Interviewer: The target is an AlpA family transcriptional regulator from Burkholderiales: MKNTTAAPVVSPSIDTAPPPTLPAIGLSTWAQIDPFLPIGRETWRKLVRAGKAPQPIRLSLTCVAYRNEEVHKYLADPLGYRA

The starting design is a 94-residue minibinder: NNNNEEELERELMDLLYDIVWIVKDLAEKGYISRRLSDRIKRYAKKIQRRPRREYKEELVRLLIRARRSGIPKRLREEIQKLIDRLERVIREMQ

Predicted starting complex, target first:
Amino acid sequence: MKNTTAAPVVSPSIDTAPPPTLPAIGLSTWAQIDPFLPIGRETWRKLVRAGKAPQPIRLSLTCVAYRNEEVHKYLADPLGYRA
Amino acid sequence: NNNNEEELERELMDLLYDIVWIVKDLAEKGYISRRLSDRIKRYAKKIQRRPRREYKEELVRLLIRARRSGIPKRLREEIQKLIDRLERVIREMQ
């Protein structure tokens, strides 16, 4: 009893750029974090205000950023994260 | 008194950050034009540099315009809260 139809080639090997990732250290803006979250800006603001998401760093009036280390902690445990 | 003025300045700065945040949200969702969004941000910056009464009053008018742009009720209520906070600051920073 043998079946050799194999699935040896699961994906075509095309040389493509890897998908973007959030850096492990440094600062990221909302636009840079957004692709990794299934929630929108309004929900994020509520979580931030409740201390349940990374706290913003106000670099300027028009530039608010988040520490990547804290964003990664949030992504690892979104329901348990506390700032 | 000096403590009241510092508290009002701190409240004004926090308010400006909240205004910029919601305006970015509205523009990202397509509820307001980029032109209106940029004008609101520009006046927020003017107030941050020099908190002139006339700049604050123009920001109120711009926020009213944003509120009337056919946005969802929850966002209209958030903008109204910002308007109310800004009008209070205008009255108290005399």

Where do they meet?

Designer: Every structure and binding effect here is computed rather than measured. The target offers a helical region rich in arginine, including W30, R41, E42, W44, R45, K46 and R49, beside strands and a loop bearing R58, L61, T62 and V64. Binder helix 1 lays Y17, V20 and W21 across this surface and pairs acidic side chains with the arginines. Helix 2 meets the loop, and helix 4 lies by the target's helical region.

Interviewer: Each design is compared with its parent, the best so far. What is the verdict on binder edit E78S: tighter, looser or the same?

Designer: About the same, by prediction, so the start remains the parent. On helix 4, E78 forms a salt bridge with target R45, whereas the shorter serine only grazes target E42. That bridge seems dispensable.

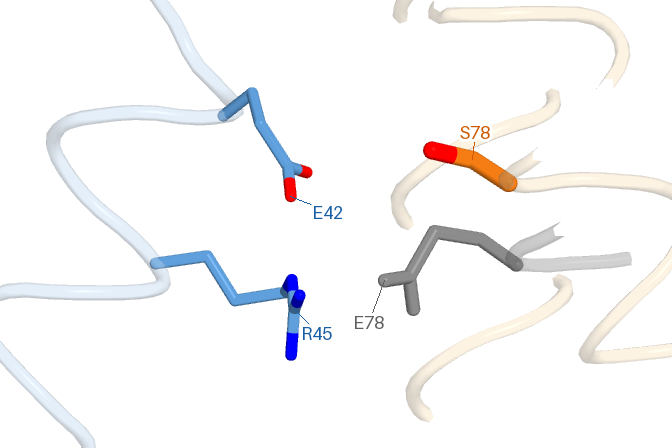
E78S is shown near target E42 and R45, with the old side chain gray, the new one orange and target residues blue. Only one of the repeated predictions is pictured each time, with dashes for its possible hydrogen bonds; the description keeps to bonds found in a majority of the models.

Interviewer: Are D25A, E28Q and R74E together likely to strengthen binding?

Designer: No, they are predicted to weaken it greatly. In the parent, D25 rests against target R41, E28 forms a salt bridge with it, and R74 pairs with target E42. The variant has no reliable pose. Removing two acids near an arginine and placing one near a glutamate could both hurt, but their effects can't be separated.

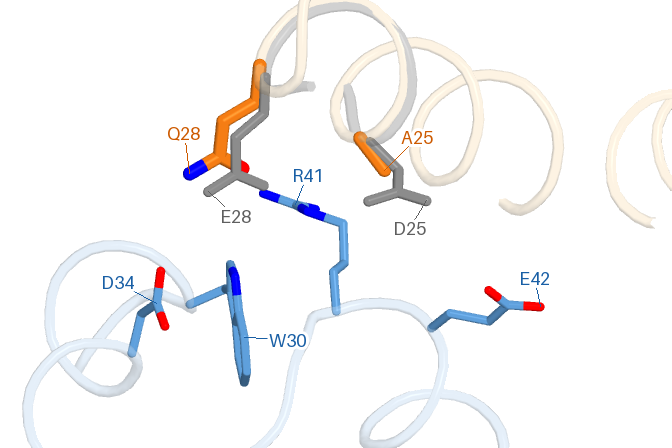
E28Q and D25A are overlaid on the parent's pose, with target W30, D34, R41 and E42.

Interviewer: Will the target be bound less tightly after L15I, K24M and E78S?

Designer: No, far more tightly in the prediction, and this becomes the parent. On helix 1, K24 hydrogen-bonds to the backbone of target T62, while M24 lies against target R41. S78 trades the bridge to target R45 for a hydrogen bond to target E42. Position 15 makes no lasting contact either way, and binder K45 loses its packing against target T62.

An uncharged methionine may suit the arginine's neighbourhood better than lysine. Still, only E78S appears alone, with little effect, so the credit belongs to the combination.

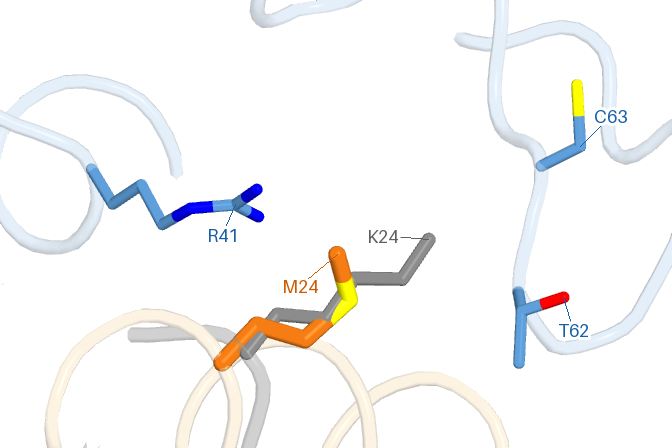
K24M is shown with target R41, T62 and C63.

Interviewer: Do W21M, E28H and K45Q favour binding or disfavour it?

Designer: They strongly disfavour predicted binding. The parent's W21 sits against target W30, R41, W44 and R45, its E28 pairs with target R41, and its K45 brushes the loop. The variant can't be placed with confidence. Losing the broad tryptophan ring is a plausible cause, though this design doesn't isolate it.

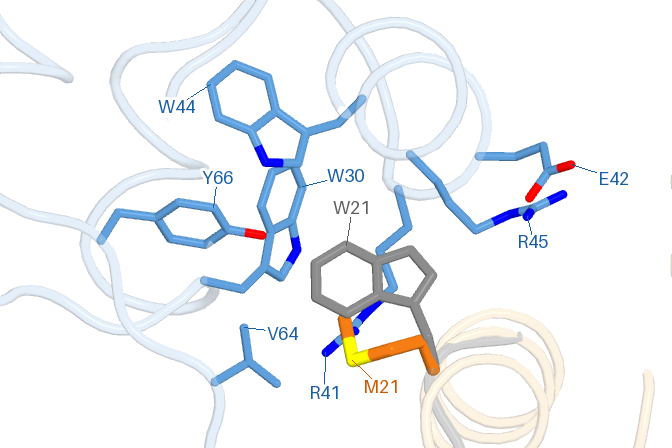
W21M is overlaid on the parent's pose, among target residues including W30, R41, W44 and R45.

Interviewer: Tell me whether R74G raises binding.

Designer: It does, plainly, in the prediction, and the edit is carried forward. The parent's R74 on helix 4 sits near target K46, another positive charge. Glycine makes no steady contact, so the gain may come from relieving repulsion. Elsewhere, binder D18 gains packing against target R45, M24 against target T62, and W21 adds a backbone hydrogen bond to target R41. The earlier R74E also removes the positive charge, but its companion edits obscure the comparison.

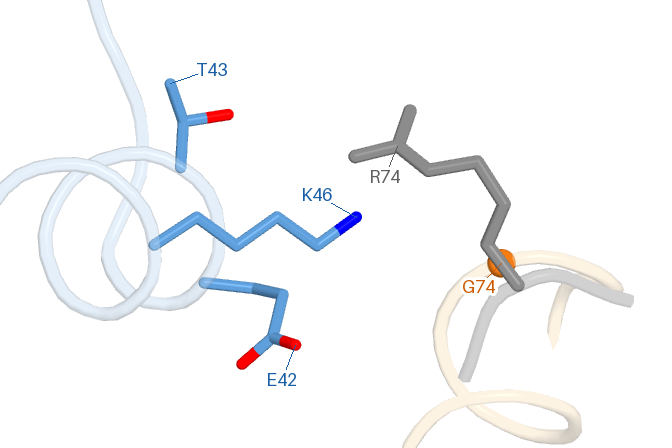
R74G is shown with target E42, T43 and K46.

Interviewer: Does K45L make this a weaker binder?

Designer: Yes, it is predicted to be much weaker. Binder K45 on helix 2 leans on target L61, and with leucine no dependable pose emerges. Leucine against leucine sounds reasonable, so the contacts don't explain this result.

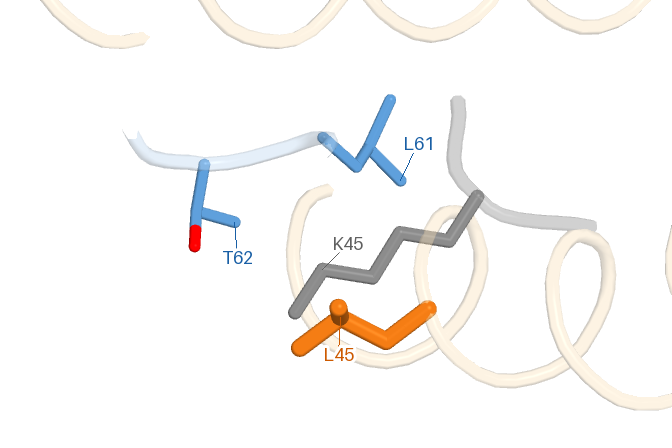
K45L is shown with target L61 and T62.

Interviewer: And Q48R: tighter, looser or the same?

Designer: Far looser, as modelled. Q48 on helix 2 sits against target L61. With arginine, the binder shifts and that position meets target I39. Binder Y17, D18 and V20 lose their packing against target V64, R45 and L61, respectively. A longer, charged side chain may fit poorly beside the loop.

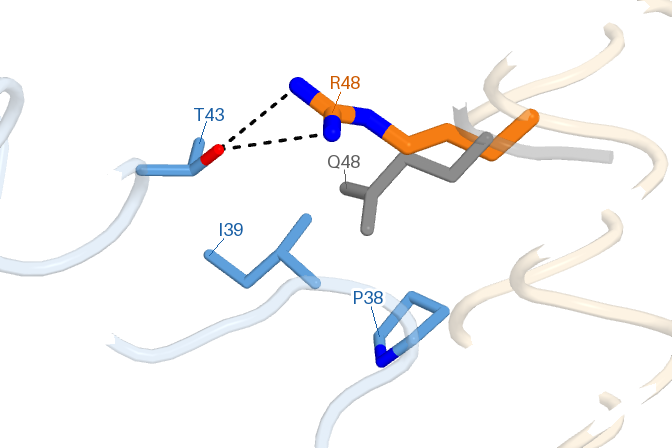
Q48R is shown with target P38, I39 and T43, the parent overlaid on the variant's pose.

Interviewer: Is D18T likely to strengthen binding?

Designer: No, a large weakening is expected. D18 on helix 1 forms salt bridges with both target R45 and R49, and the threonine variant has no trustworthy placement. Threonine is similar in size but neutral, which suggests that the charge matters here.

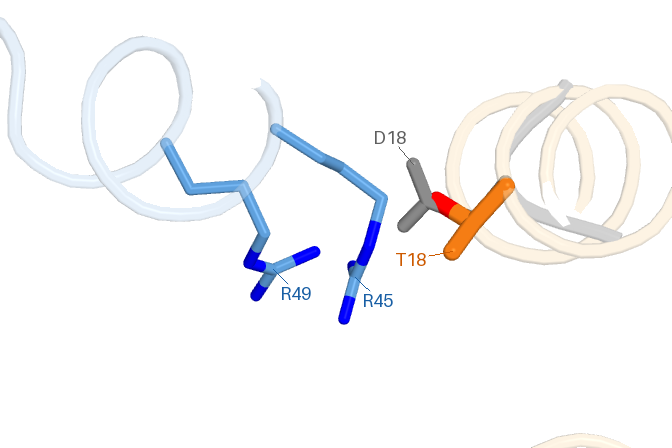
D18T is overlaid on the parent's pose, with target R45 and R49.

Interviewer: Will the target be held less tightly after M24Y, Q48F and R85D?

Designer: Yes, much less tightly, by prediction. Binder M24 and Q48 touch target T62 and L61, while binder R85 lies near the like charges of target R45 and R49. How the variant sits is uncertain. An acid at 85 looks sensible, but two aromatic rings might crowd the loop and hide any benefit.

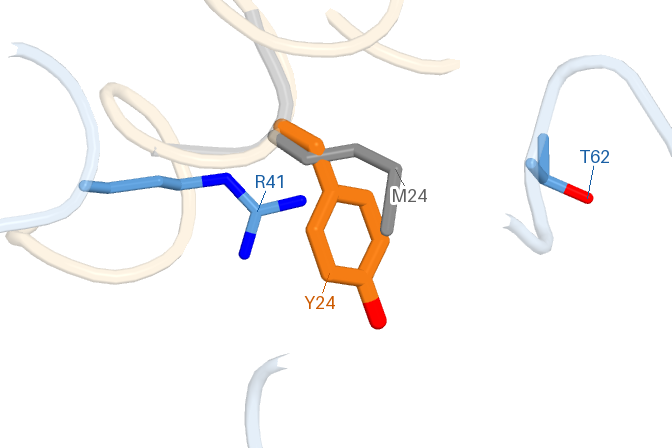
M24Y is overlaid on the parent's pose, with target R41 and T62.

Interviewer: Does I22W favour binding or disfavour it?

Designer: It heavily disfavours computed binding. I22 on helix 1 nestles against target E42 and R45, and the variant finds no convincing pose. Tryptophan may simply be too large for the space that isoleucine fills.

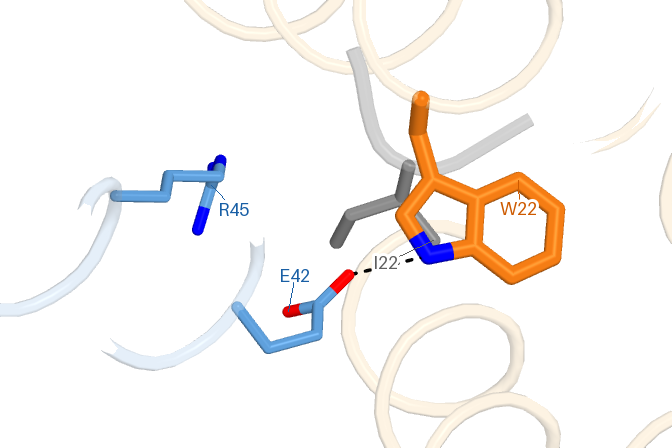
I22W is shown with target E42 and R45.

Interviewer: Would you say K81E raises binding?

Designer: It does: predicted binding plainly improves, and this design becomes the parent. Neither lysine nor glutamate at this helix 4 position keeps contact with the target, so contacts offer no explanation. One possibility is that a more negative binder suits the arginine-rich site at a distance.

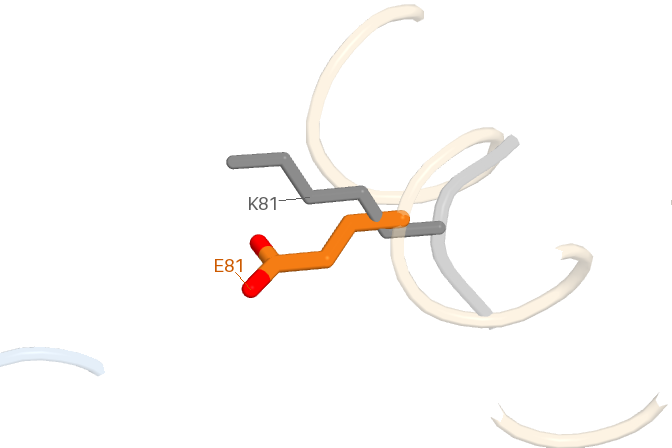
K81E is shown, with no target residue close enough to draw.

Interviewer: Do D18E, K41N and L75A make a weaker binder?

Designer: Yes, far weaker in the prediction. In the parent, D18 bridges target R45 and R49, K41 skims target T62, and L75 rests on target E42. No reliable arrangement emerges for the variant. Glutamate keeps the charge but changes its reach, and alanine removes packing surface. Either could matter, as could the asparagine.

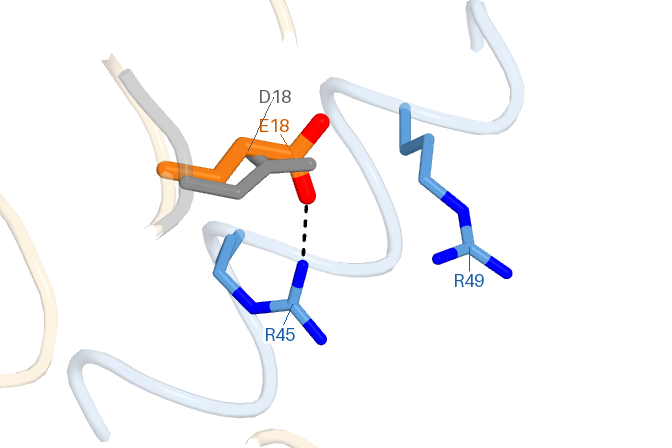
D18E is shown with target R45 and R49.

Interviewer: What is your verdict on W21E?

Designer: Much looser predicted binding. Binder W21 touches target W30, R41, W44, R45 and V64, and hydrogen-bonds with that R41. Glutamate retains only packing against target R41, and binder L75 loses touch with target E42. Even among arginines, a negative charge apparently can't replace the ring's broad surface.

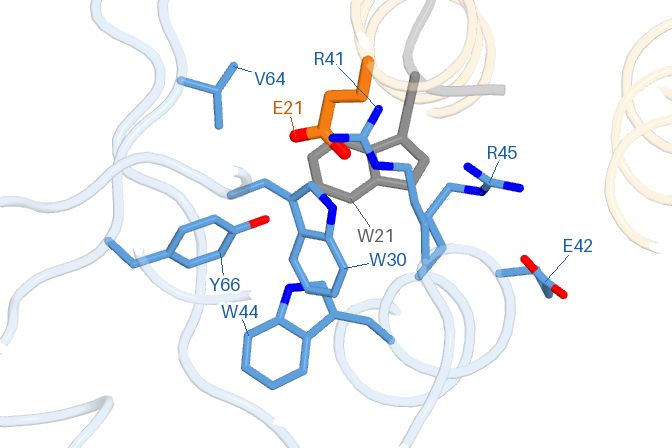
W21E is shown among target residues including W30, R41, W44, R45 and V64.

Interviewer: Is D14L likely to strengthen binding?

Designer: No, it is expected to weaken it sharply. D14 on helix 1 forms a salt bridge with target R58. The variant adopts a different pose, with L14 against target P78 and L79. The bridge may help locate the helix, while an exposed leucine may encourage other hydrophobic contacts.

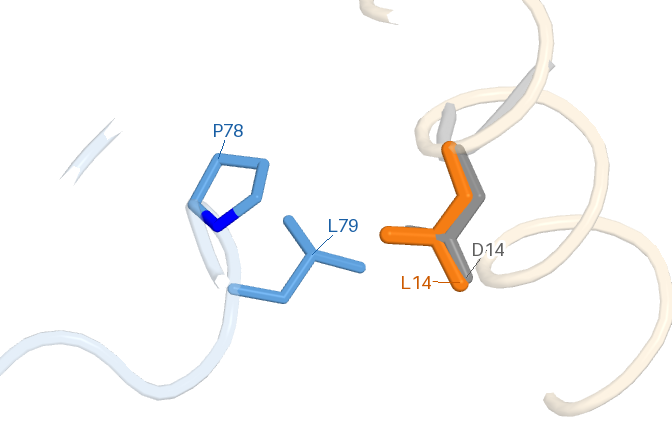
D14L is shown with target P78 and L79, the parent overlaid on the variant's pose.

Interviewer: Will the target be bound less tightly after W21M alone?

Designer: Yes, far less tightly, as computed. The tryptophan's contacts around target W30, R41 and W44 give way to an uncertain pose. Methionine is hydrophobic but lacks both the flat ring and its hydrogen-bond donor, so hydrophobicity alone seems insufficient.

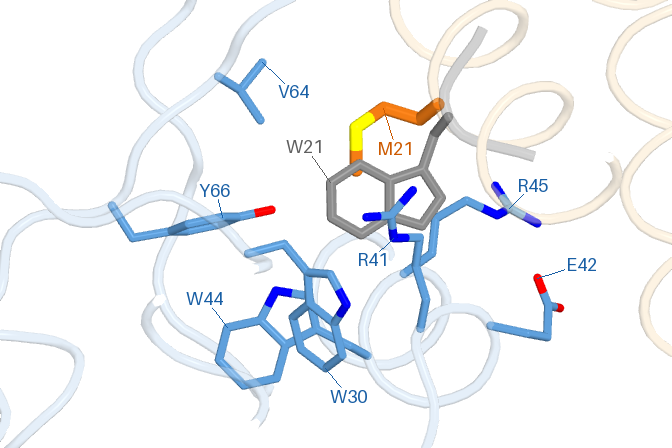
W21M is shown among target residues including W30, R41, W44, R45 and V64.

Interviewer: Do N3G, E9L and W21Y favour binding or disfavour it?

Designer: They disfavour it greatly, according to the prediction. Binder N3 and E9 have no persistent target contacts, whereas W21 is central, and the variant can't be placed reliably. Tyrosine's smaller ring may not reproduce tryptophan's fit, though the other edits could also affect helix 1.

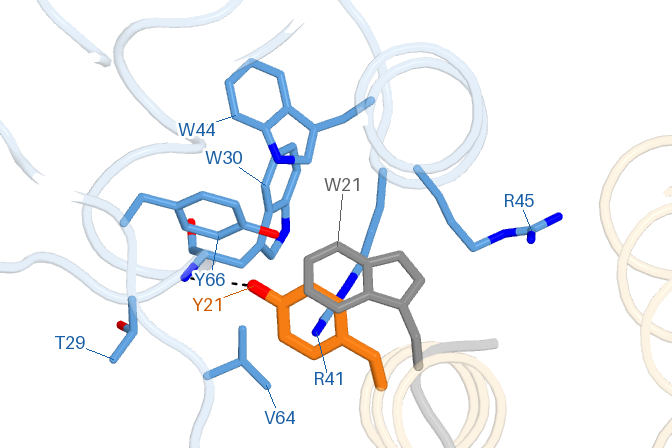
W21Y is shown among target residues including W30, R41, W44 and Y66.

Interviewer: Tell me whether Y17K, W21E and K45I raise binding.

Designer: They don't; predicted binding falls steeply. Binder Y17 lies across target R58, S60, L61 and V64, W21 occupies the patch around target W44, and K45 meets target L61. The variant has no credible pose. W21E is already very costly alone, so this says little about the other two, although lysine near target R58 could add repulsion.

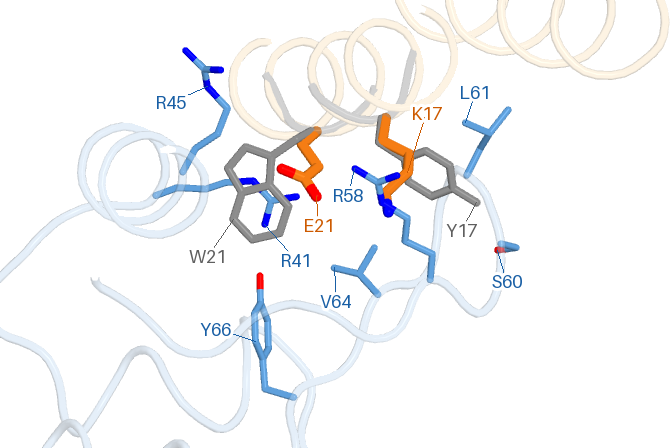
W21E and Y17K are overlaid on the parent's pose, among target residues including R41, R45, R58 and L61.

Interviewer: Which design ranks best overall?

Designer: The one carrying L15I, K24M, R74G, E78S and K81E. It is predicted to bind far better than the start, with a confidently modelled interface. Its sequence is: NNNNEEELERELMDILYDIVWIVMDLAEKGYISRRLSDRIKRYAKKIQRRPRREYKEELVRLLIRARRSGIPKGLRESIQELIDRLERVIREMQ

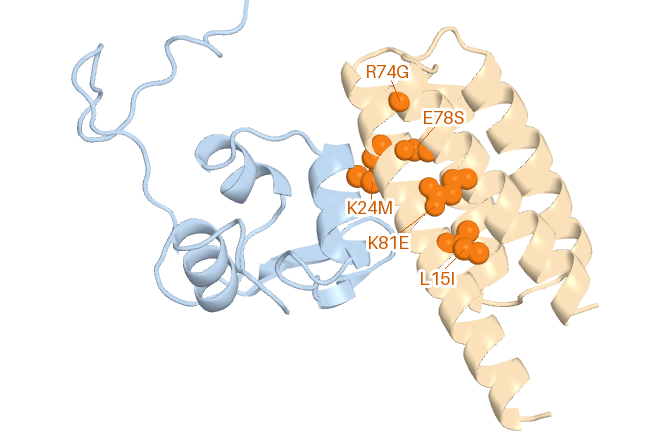
The whole final complex is shown with the target pale blue, the binder pale orange and side chains that differ from the start as orange spheres.

Interviewer: What does this target want from a binder?

Designer: The predictions favour a helix 1 with aromatic residues flanked by acids. Tryptophan at 21 covers the patch around target W30, R41, W44 and R45, and neither methionine nor glutamate substitutes for it. Aspartate at 14 pairs with target R58, and aspartate at 18 with target R45 and R49. Isoleucine is preferred to a bulky tryptophan at 22. Binder Y17, V20 and M24 cover the target's strand and loop surface, and D25 meets target R41, though none of these four is tested alone.

On helix 2, the predictions favour lysine at 45 and glutamine at 48 against target L61, over leucine and arginine respectively. On helix 4, L75 and S78 meet target E42, and less positive charge is preferred, with glycine at 74 and glutamate at 81. They argue against shrinking the central tryptophan, neutralizing the acids at 14 and 18, or assuming that a larger or more hydrophobic side chain will fit better.